# Designing a nanobody against a Citricoccus SIP domain-containing protein

Target, a SIP domain-containing protein from Citricoccus: MSGASHFLFVGDHRDVELIARILATLPDTSYGQVFIEVPSDQCIVPIAAPQGMTVHWLLNSPQDAPAAPGDRALQALNAWAVEWMADHLTGHDLPYLMWVGCHGNLGVSERCRDLSAVNGELHLHHPHFH

Starting nanobody, numbered sequentially: QVQLVESGGGSVQPGGSLRLSCVVSGYILRVASVGWFRQVPGKGLEWVSGIIRRFGVSYYADSVKGRFTISQDNAKNTVYLQMNSLKPEDTAMYYCAAELWYDPDLDEDVYWGKGTQVTVSS

Predicted complex (target, then binder):
């Protein structure tokens, strides 16, 4: 039927506007997850998304821990990959389309590269420039 | 491999307009996004604008928002940068670049054009 039907969006507060615009282009049958890391709960904004898309806000407050921007998003990416990709990489046809922002976080970039190295058919876009 | 060829650069007075073109060829199905970058002599490379091909979503550096518009014509495999209200500080060599979906079989996931010069002076 269609190609990619399970979407993953991972970003930080700098990616919110772009992610929101991408979500607005998606068909209403789209399914998947959105993880957005923000430094404060005041940065949480309403985001319109298809009914099958779940938006998760990840707080990375400088006051709570000295985590680098993007580290909570990386944790979410890792957990998502464990949940959805462990068995699917070895033979399942379910297509994923992944967009991972968090520009400048080396751990995120390394994780994206590792995921792609395990499965060369993975549709993962991790922008190198912002 | 992906090849990019820029055109449309030139000289214009402040307040003028130019449209840059970037023709993309080769393994174009692997291209996830196309972007414009610029370099002023003596300074580093600056990202200007990008478009995500699958979604048709464009985004911009703050310095060019409202003045520059990126667009695509997928039938022609061409990405455009419409530059309006040009200022002397927009003077630079402009490069287009393509980012691919990750592919472990390729040596590179970013490909660059050769650049086109834009000069804004009275």
């Amino acid at each position: 039927m269609s190609g990619a039907s399970h979407f993953l969006f991972v970003g930080d507060h700098r990616d919110v506007e772009l992610i929101a615009r991408i979500l607005a282009t998606l068909p209403d049958t789209s399914y998947g997850q959105v993880f957005i890391e923000v430094p404060s709960d005041q940065c949480i904004v309403p985001i319109a998304a298809p009914q099958g898309m779940t938006v998760h806000w990840l707080l990375n407050s400088p006051q709570d821990a000295p985590a680098a921007p993007g580290d909570r998003a990386l944790q979410a990416l890792n957990a998502w990959a464990v949940e959805w990709m462990a068995d699917h990489l070895t033979g399942h046809d379910l297509p994923y389309l992944m967009w991972v922002g968090c520009h400048g976080n080396l751990g995120v970039s390394e994780r994206c590269r590792d995921l792609s190295a395990v499965n060369g058919e993975l549709h993962l876009h991790h922008p190198h420039f912002h | 491999q992906v090849q990019l060829v820029e055109s449309g650069g030139g000289s214009v007075q402040p307040g003028g307009s130019l449209r840059l073109s970037c023709v993309v060829s080769g393994y174009i199905l692997r291209v996830a996004s196309v972007g414009w970058f610029r370099q002023v002599p003596g300074k580093g490379l600056e990202w200007v604008s990008g478009i995500i091909r699958r979604f048709g979503v464009s985004y911009y550096a703050d310095s060019v928002k409202g003045r520059f518009t990126i667009s695509q014509d997928n039938a022609k495999n061409t990405v455009y940068l419409q530059m309006n209200s040009l200022k002397p500080e927009d003077t630079a060599m402009y490069y287009c670049a393509a980012e691919l979906w990750y592919d472990p079989d390729l040596d590179e996931d970013v490909y660059w054009g050769k650049g086109t010069q834009v000069t804004v002076s009275s």

All structures and changes in binding here come from computation, not from measurement.

## Variant 1: Y102V

Q: Is the interaction likely to be reinforced by Y102V in the nanobody's CDR3?

A: Yes, likely reinforced. Tyr102 lies against the target's Cys112, Ser116, Leu124 and His128. Valine touches Arg113, Ser116 and Leu124 and keeps the backbone hydrogen bond with Leu124. A compact side chain may fit more easily between this helix and loop. Y102V joins the baseline, the best design so far.

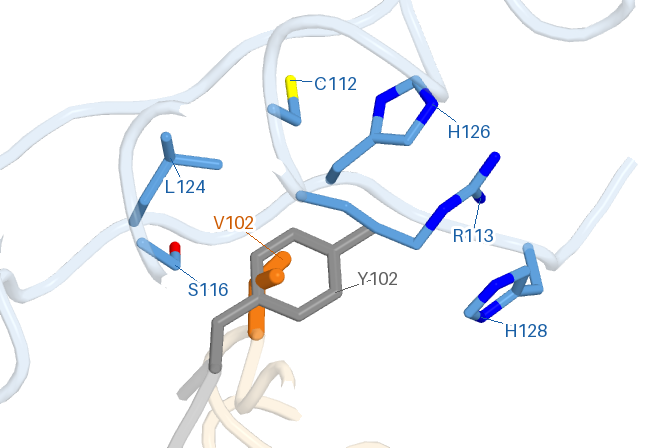
Y102V near the target's Arg113, Ser116 and Leu124, with the old side chain gray, the new one orange and target residues blue. Only one of the repeated predictions is pictured each time, with dashes for its possible hydrogen bonds; the description keeps to bonds found in a majority of the models.

## Variant 2: A32D

Q: Is A32D, in CDR1, a good or bad idea for binding?

A: A bad idea; predicted binding drops. Ala32 rests against the target's His125. Aspartate adds a hydrogen bond to that histidine, but the nanobody's Glu99 loses its own, suggesting that the two acids compete. The baseline stays.

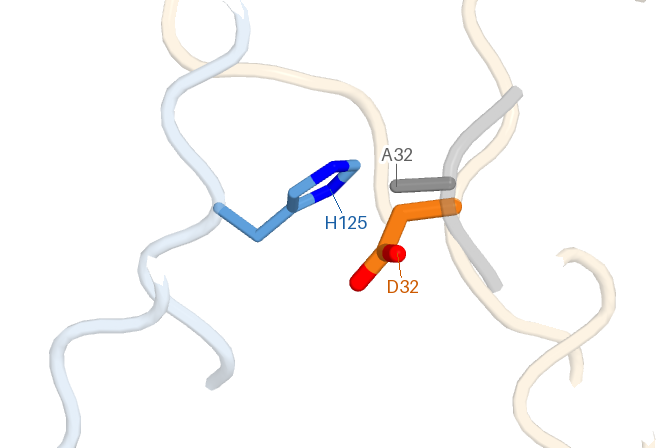
A32D beside the target's His125.

## Variant 3: W101K

Q: Suppose CDR3 receives W101K. Would that be an upgrade?

A: No, a predicted downgrade. Trp101 covers the target's Leu97, His123, Leu124 and His125, while lysine only grazes His123 and Leu124. A flexible, charged chain probably suits this partly hydrophobic patch poorly. Tryptophan remains.

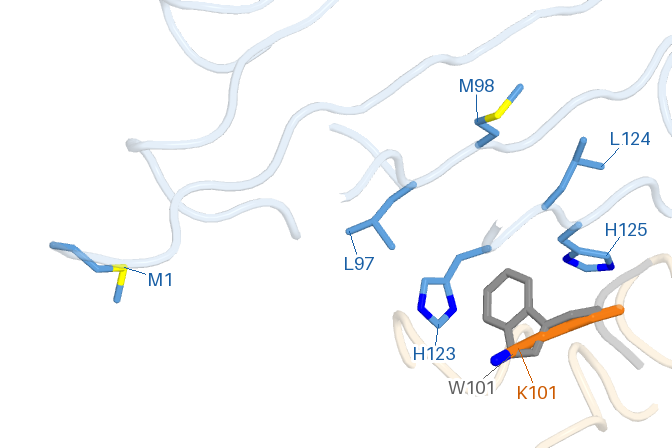
W101K with the target's Leu97, His123, Leu124 and His125.

## Variant 4: F55L

Q: Is F55L, in CDR2, likely to strengthen the interaction?

A: No, it likely undermines it. Phe55 sits among the target's hydrophobic Phe7, Phe9, Ile22, Leu26 and Leu97. Leucine misses Phe9 and Ile22, and the nanobody's Ser58 loses its backbone hydrogen bond to the target's Arg21. Leucine seems too small for this site, and the baseline keeps Phe55.

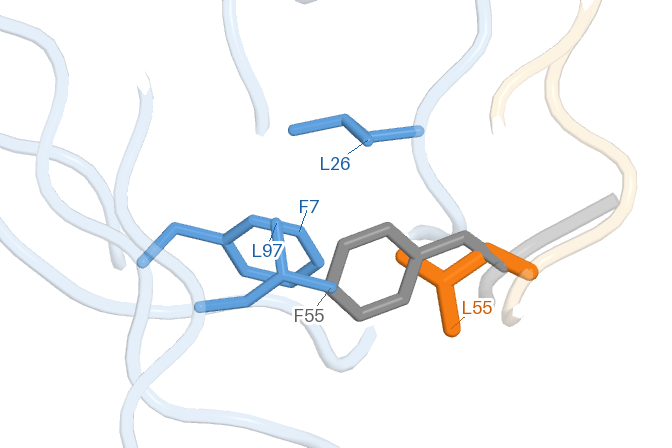
F55L near the target's Phe7, Leu26 and Leu97, with the old binder overlaid on the new pose.

## Variant 5: W101L

Q: What about W101L in CDR3: good idea or bad?

A: A good idea; predicted affinity rises. Leucine gives up tryptophan's contact with the target's Leu97 but, unlike lysine, stays against His123, Leu124 and His125. The nanobody's Arg30 also gains a hydrogen bond to the target's Leu122 backbone. A smaller nonpolar group may let the loops settle together. W101L enters the baseline.

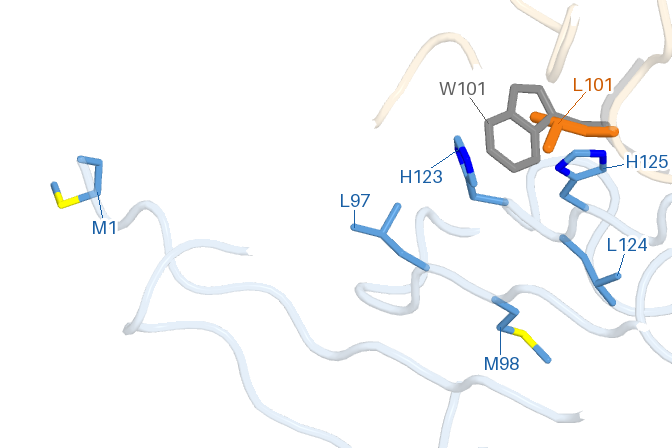
W101L with the target's Leu97, His123, Leu124 and His125.

## Variant 6: I52N

Q: Would swapping in I52N, in CDR2, be an upgrade?

A: No, a modelled downgrade. Ile52 meets Leu18 and Ile22 on a target helix. Polar asparagine leaves both and only brushes Trp99 and His125, so the loss of hydrophobic packing is the likely cost. Isoleucine stays.

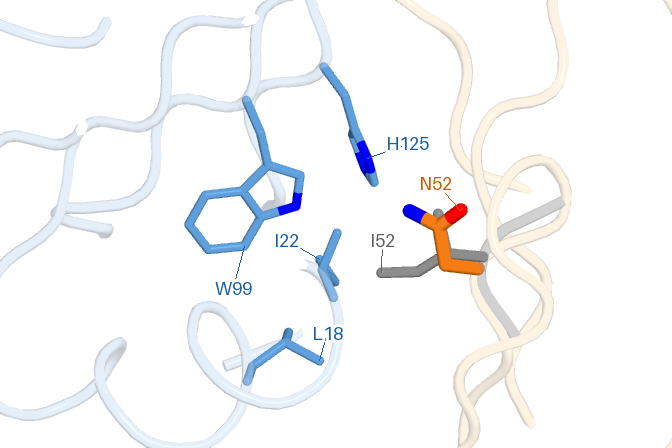
I52N among the target's Leu18, Ile22, Trp99 and His125.

## Variant 7: R30N, F55W and L101S

Q: Are R30N, F55W and L101S, one in each CDR, likely to reinforce the interaction?

A: No, they likely undermine it severely. Asn30 loses arginine's hydrogen bond to the target's Leu122, and Ser101 retains only a glancing contact with Leu124. Trp55 keeps phenylalanine's partners and also reaches the target's Phe9 and Trp99. No single substitution can be blamed, and none is kept.

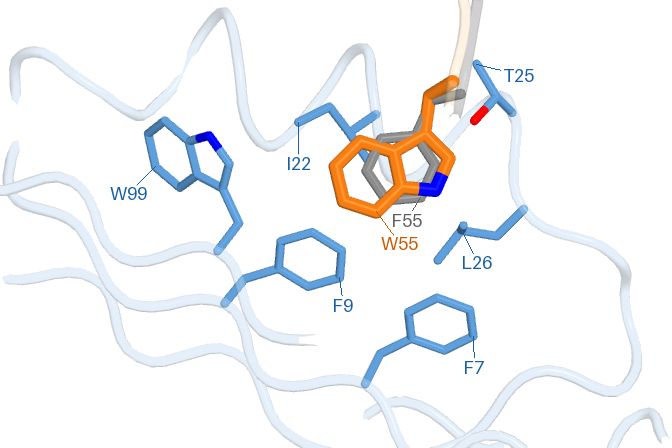
F55W among the target's Phe7, Phe9, Ile22, Leu26 and Trp99.

## Variant 8: A32F

Q: Is A32F, in CDR1, a good or bad move?

A: A bad move; predicted binding falls sharply. Phenylalanine keeps alanine's contact with the target's His125 and adds Pro127. However, the nanobody's Arg30, Phe55 and Leu101 lose contact with the target's Leu122, Phe7 and Leu124, respectively. As with aspartate, a larger side chain appears to disturb its neighbors. Ala32 remains.

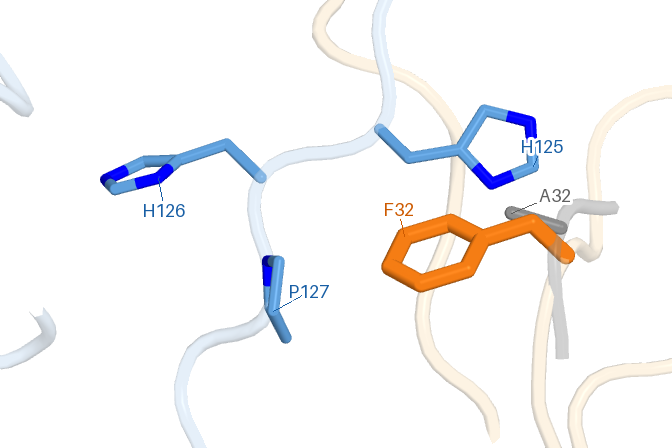
A32F beside the target's His125, His126 and Pro127.

## Variant 9: D107N

Q: Suppose D107N goes into CDR3. Is that an upgrade?

A: No, the prediction is more of a wash. Asp107 only skims the target's Arg113, and asparagine has no lasting contact, so this charge probably contributes little. The baseline stands.

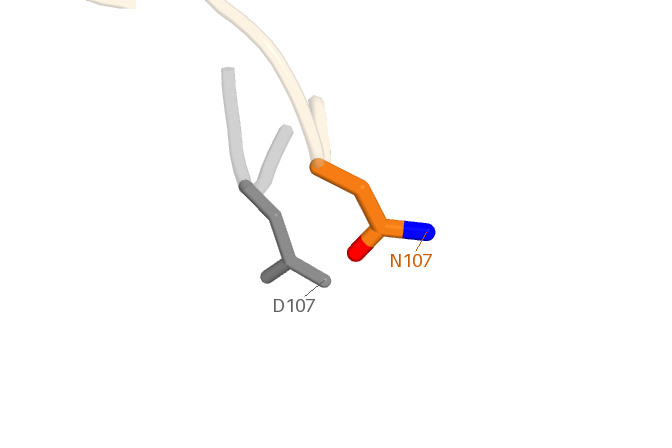
D107N, with no target residue near enough to draw.

## Variant 10: R54Y, S58G and L101Y

Q: Is the interaction likely to be reinforced by R54Y and S58G in CDR2, with L101Y in CDR3?

A: Yes, likely reinforced. Arg54 touches the target's Leu97, whereas Tyr54 also reaches Met1 and Phe7. Gly58 preserves serine's backbone hydrogen bond to Arg21. Tyr101 adds Leu97 to leucine's contacts with His123, Leu124 and His125. Broader aromatic coverage around the target's Leu97 may explain the gain, though the individual effects cannot be separated. All three join the baseline.

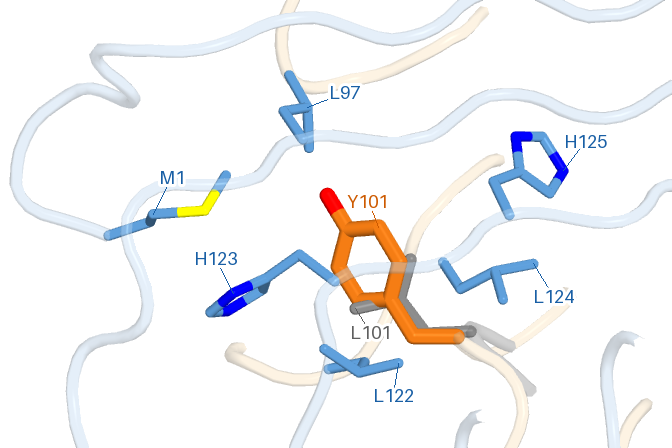
L101Y with the target's Leu97, His123, Leu124 and His125.

## Variant 11: Y101I

Q: Good idea or bad for binding: Y101I in CDR3?

A: Bad; predicted binding drops. Isoleucine keeps tyrosine's contacts with the target's His123 and Leu124 but loses Leu97 and His125. Leucine does reach His125, so shape probably matters as well as hydrophobicity. Tyr101 stays.

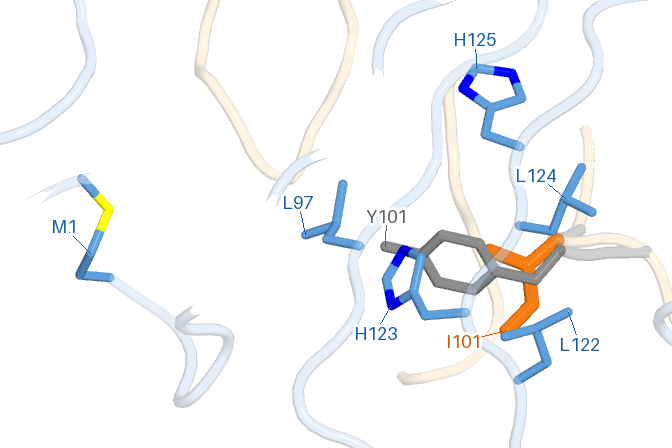
Y101I with the target's Leu97, His123, Leu124 and His125.

## Variant 12: R30Y, Y59T and V110I

Q: Would R30Y in CDR1, Y59T in CDR2 and V110I in CDR3 together be an upgrade?

A: No, computed binding is about the same. Tyr30 trades the hydrogen bond to the target's Leu122 for a faint touch on Glu121. Thr59 still meets Leu18, and Ile110 keeps Phe129 but loses His128. The effects may be small or may cancel, and the baseline is unchanged.

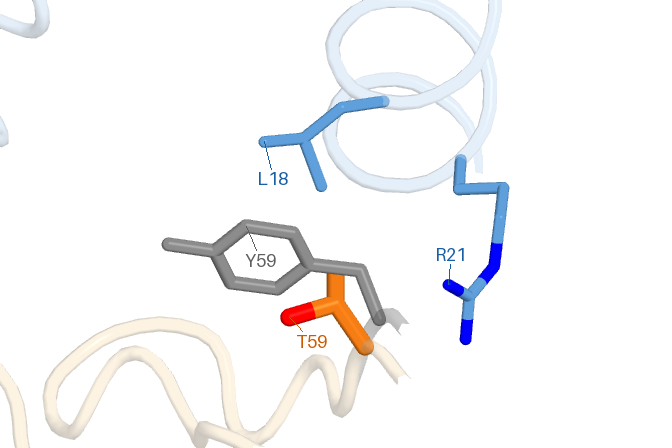
Y59T near the target's Leu18 and Arg21.

## Variant 13: I52P

Q: Is I52P, in CDR2, likely to strengthen the interaction?

A: No, it likely weakens it greatly. Proline loses isoleucine's hold on the target's Leu18 and Ile22, and the nanobody's Tyr54, Val57 and Tyr101 also lose contacts. Beyond removing hydrophobic packing, as asparagine does, proline may distort the loop. Ile52 is retained.

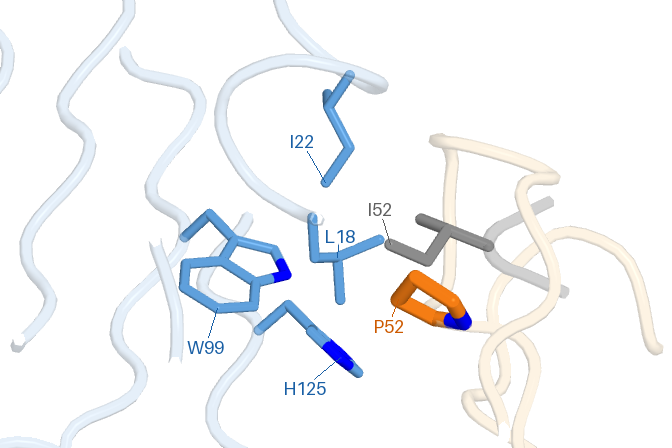
I52P among the target's Leu18, Ile22, Trp99 and His125.

## Variant 14: D103S

Q: How about D103S in CDR3: good idea or bad?

A: Neither, really; predicted binding holds steady. Aspartate grazes the target's Arg113 and serine grazes Ser116, so this position seems peripheral. The baseline keeps Asp103.

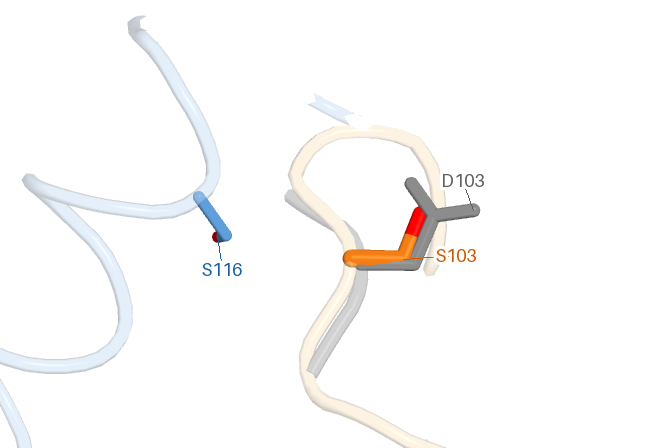
D103S near the target's Ser116.

## Variant 15: L106G

Q: Suppose CDR3 carries L106G. Would that be an upgrade?

A: No, it is predicted to be a wash. Leucine and glycine both have only marginal contact with the target's Arg113, suggesting that the side chain does little. The substitution is not kept.

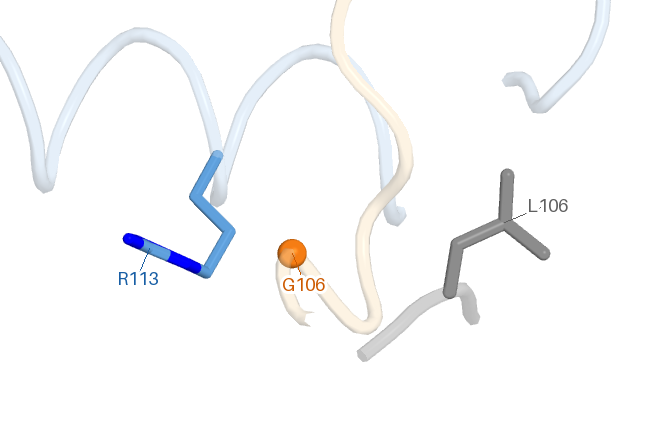
L106G near the target's Arg113, with the old binder overlaid on the new pose.

## Variant 16: Y27S

Q: Is the interaction likely to be reinforced by Y27S in CDR1?

A: No, likely left as is. Neither tyrosine nor serine makes sustained contact with the target, which probably explains the indifference. The baseline stands.

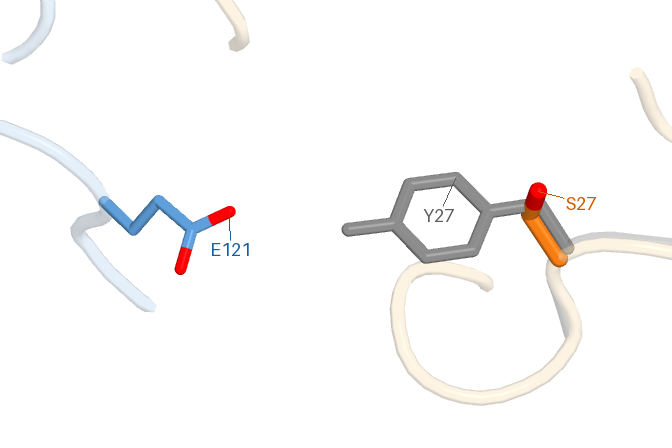
Y27S with the target's Glu121.

## The final design

The best design is variant 10, which differs from the start by R54Y, S58G, W101Y and Y102V. It is predicted to bind far better, with a confidently modelled interface.

Final sequence: QVQLVESGGGSVQPGGSLRLSCVVSGYILRVASVGWFRQVPGKGLEWVSGIIRYFGVGYYADSVKGRFTISQDNAKNTVYLQMNSLKPEDTAMYYCAAELYVDPDLDEDVYWGKGTQVTVSS

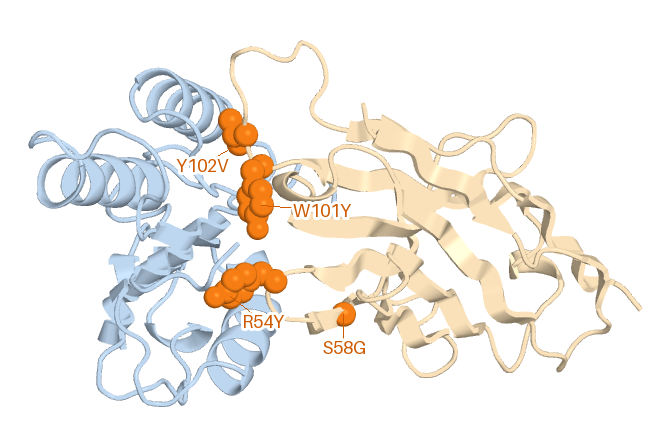
The final complex, with the target pale blue, the binder pale orange and side chains that differ from the start as orange spheres.

## What this target wants

The predictions favor hydrophobic coverage from CDR2: isoleucine at 52 against the target's Leu18 and Ile22, and phenylalanine at 55 among Phe7, Phe9, Ile22, Leu26 and Leu97. Tyr54 extends that coverage, though it is tested only in combination.

In CDR3, they favor an uncharged side chain at 101, such as leucine or tyrosine, spanning the target's His123 to His125, and compact valine at 102, whose backbone pairs with Leu124. Small Ala32 appears to leave room for Glu99 to hydrogen-bond with the target's His125. The framework's Phe37, Trp47 and Trp112 surround the target's Phe129, but their importance is untested.

The predictions disfavor aspartate or phenylalanine at nanobody position 32, asparagine or proline at 52, leucine at 55, and lysine or isoleucine at 101. The substitutions tried at 27, 103, 106 and 107 make little predicted difference.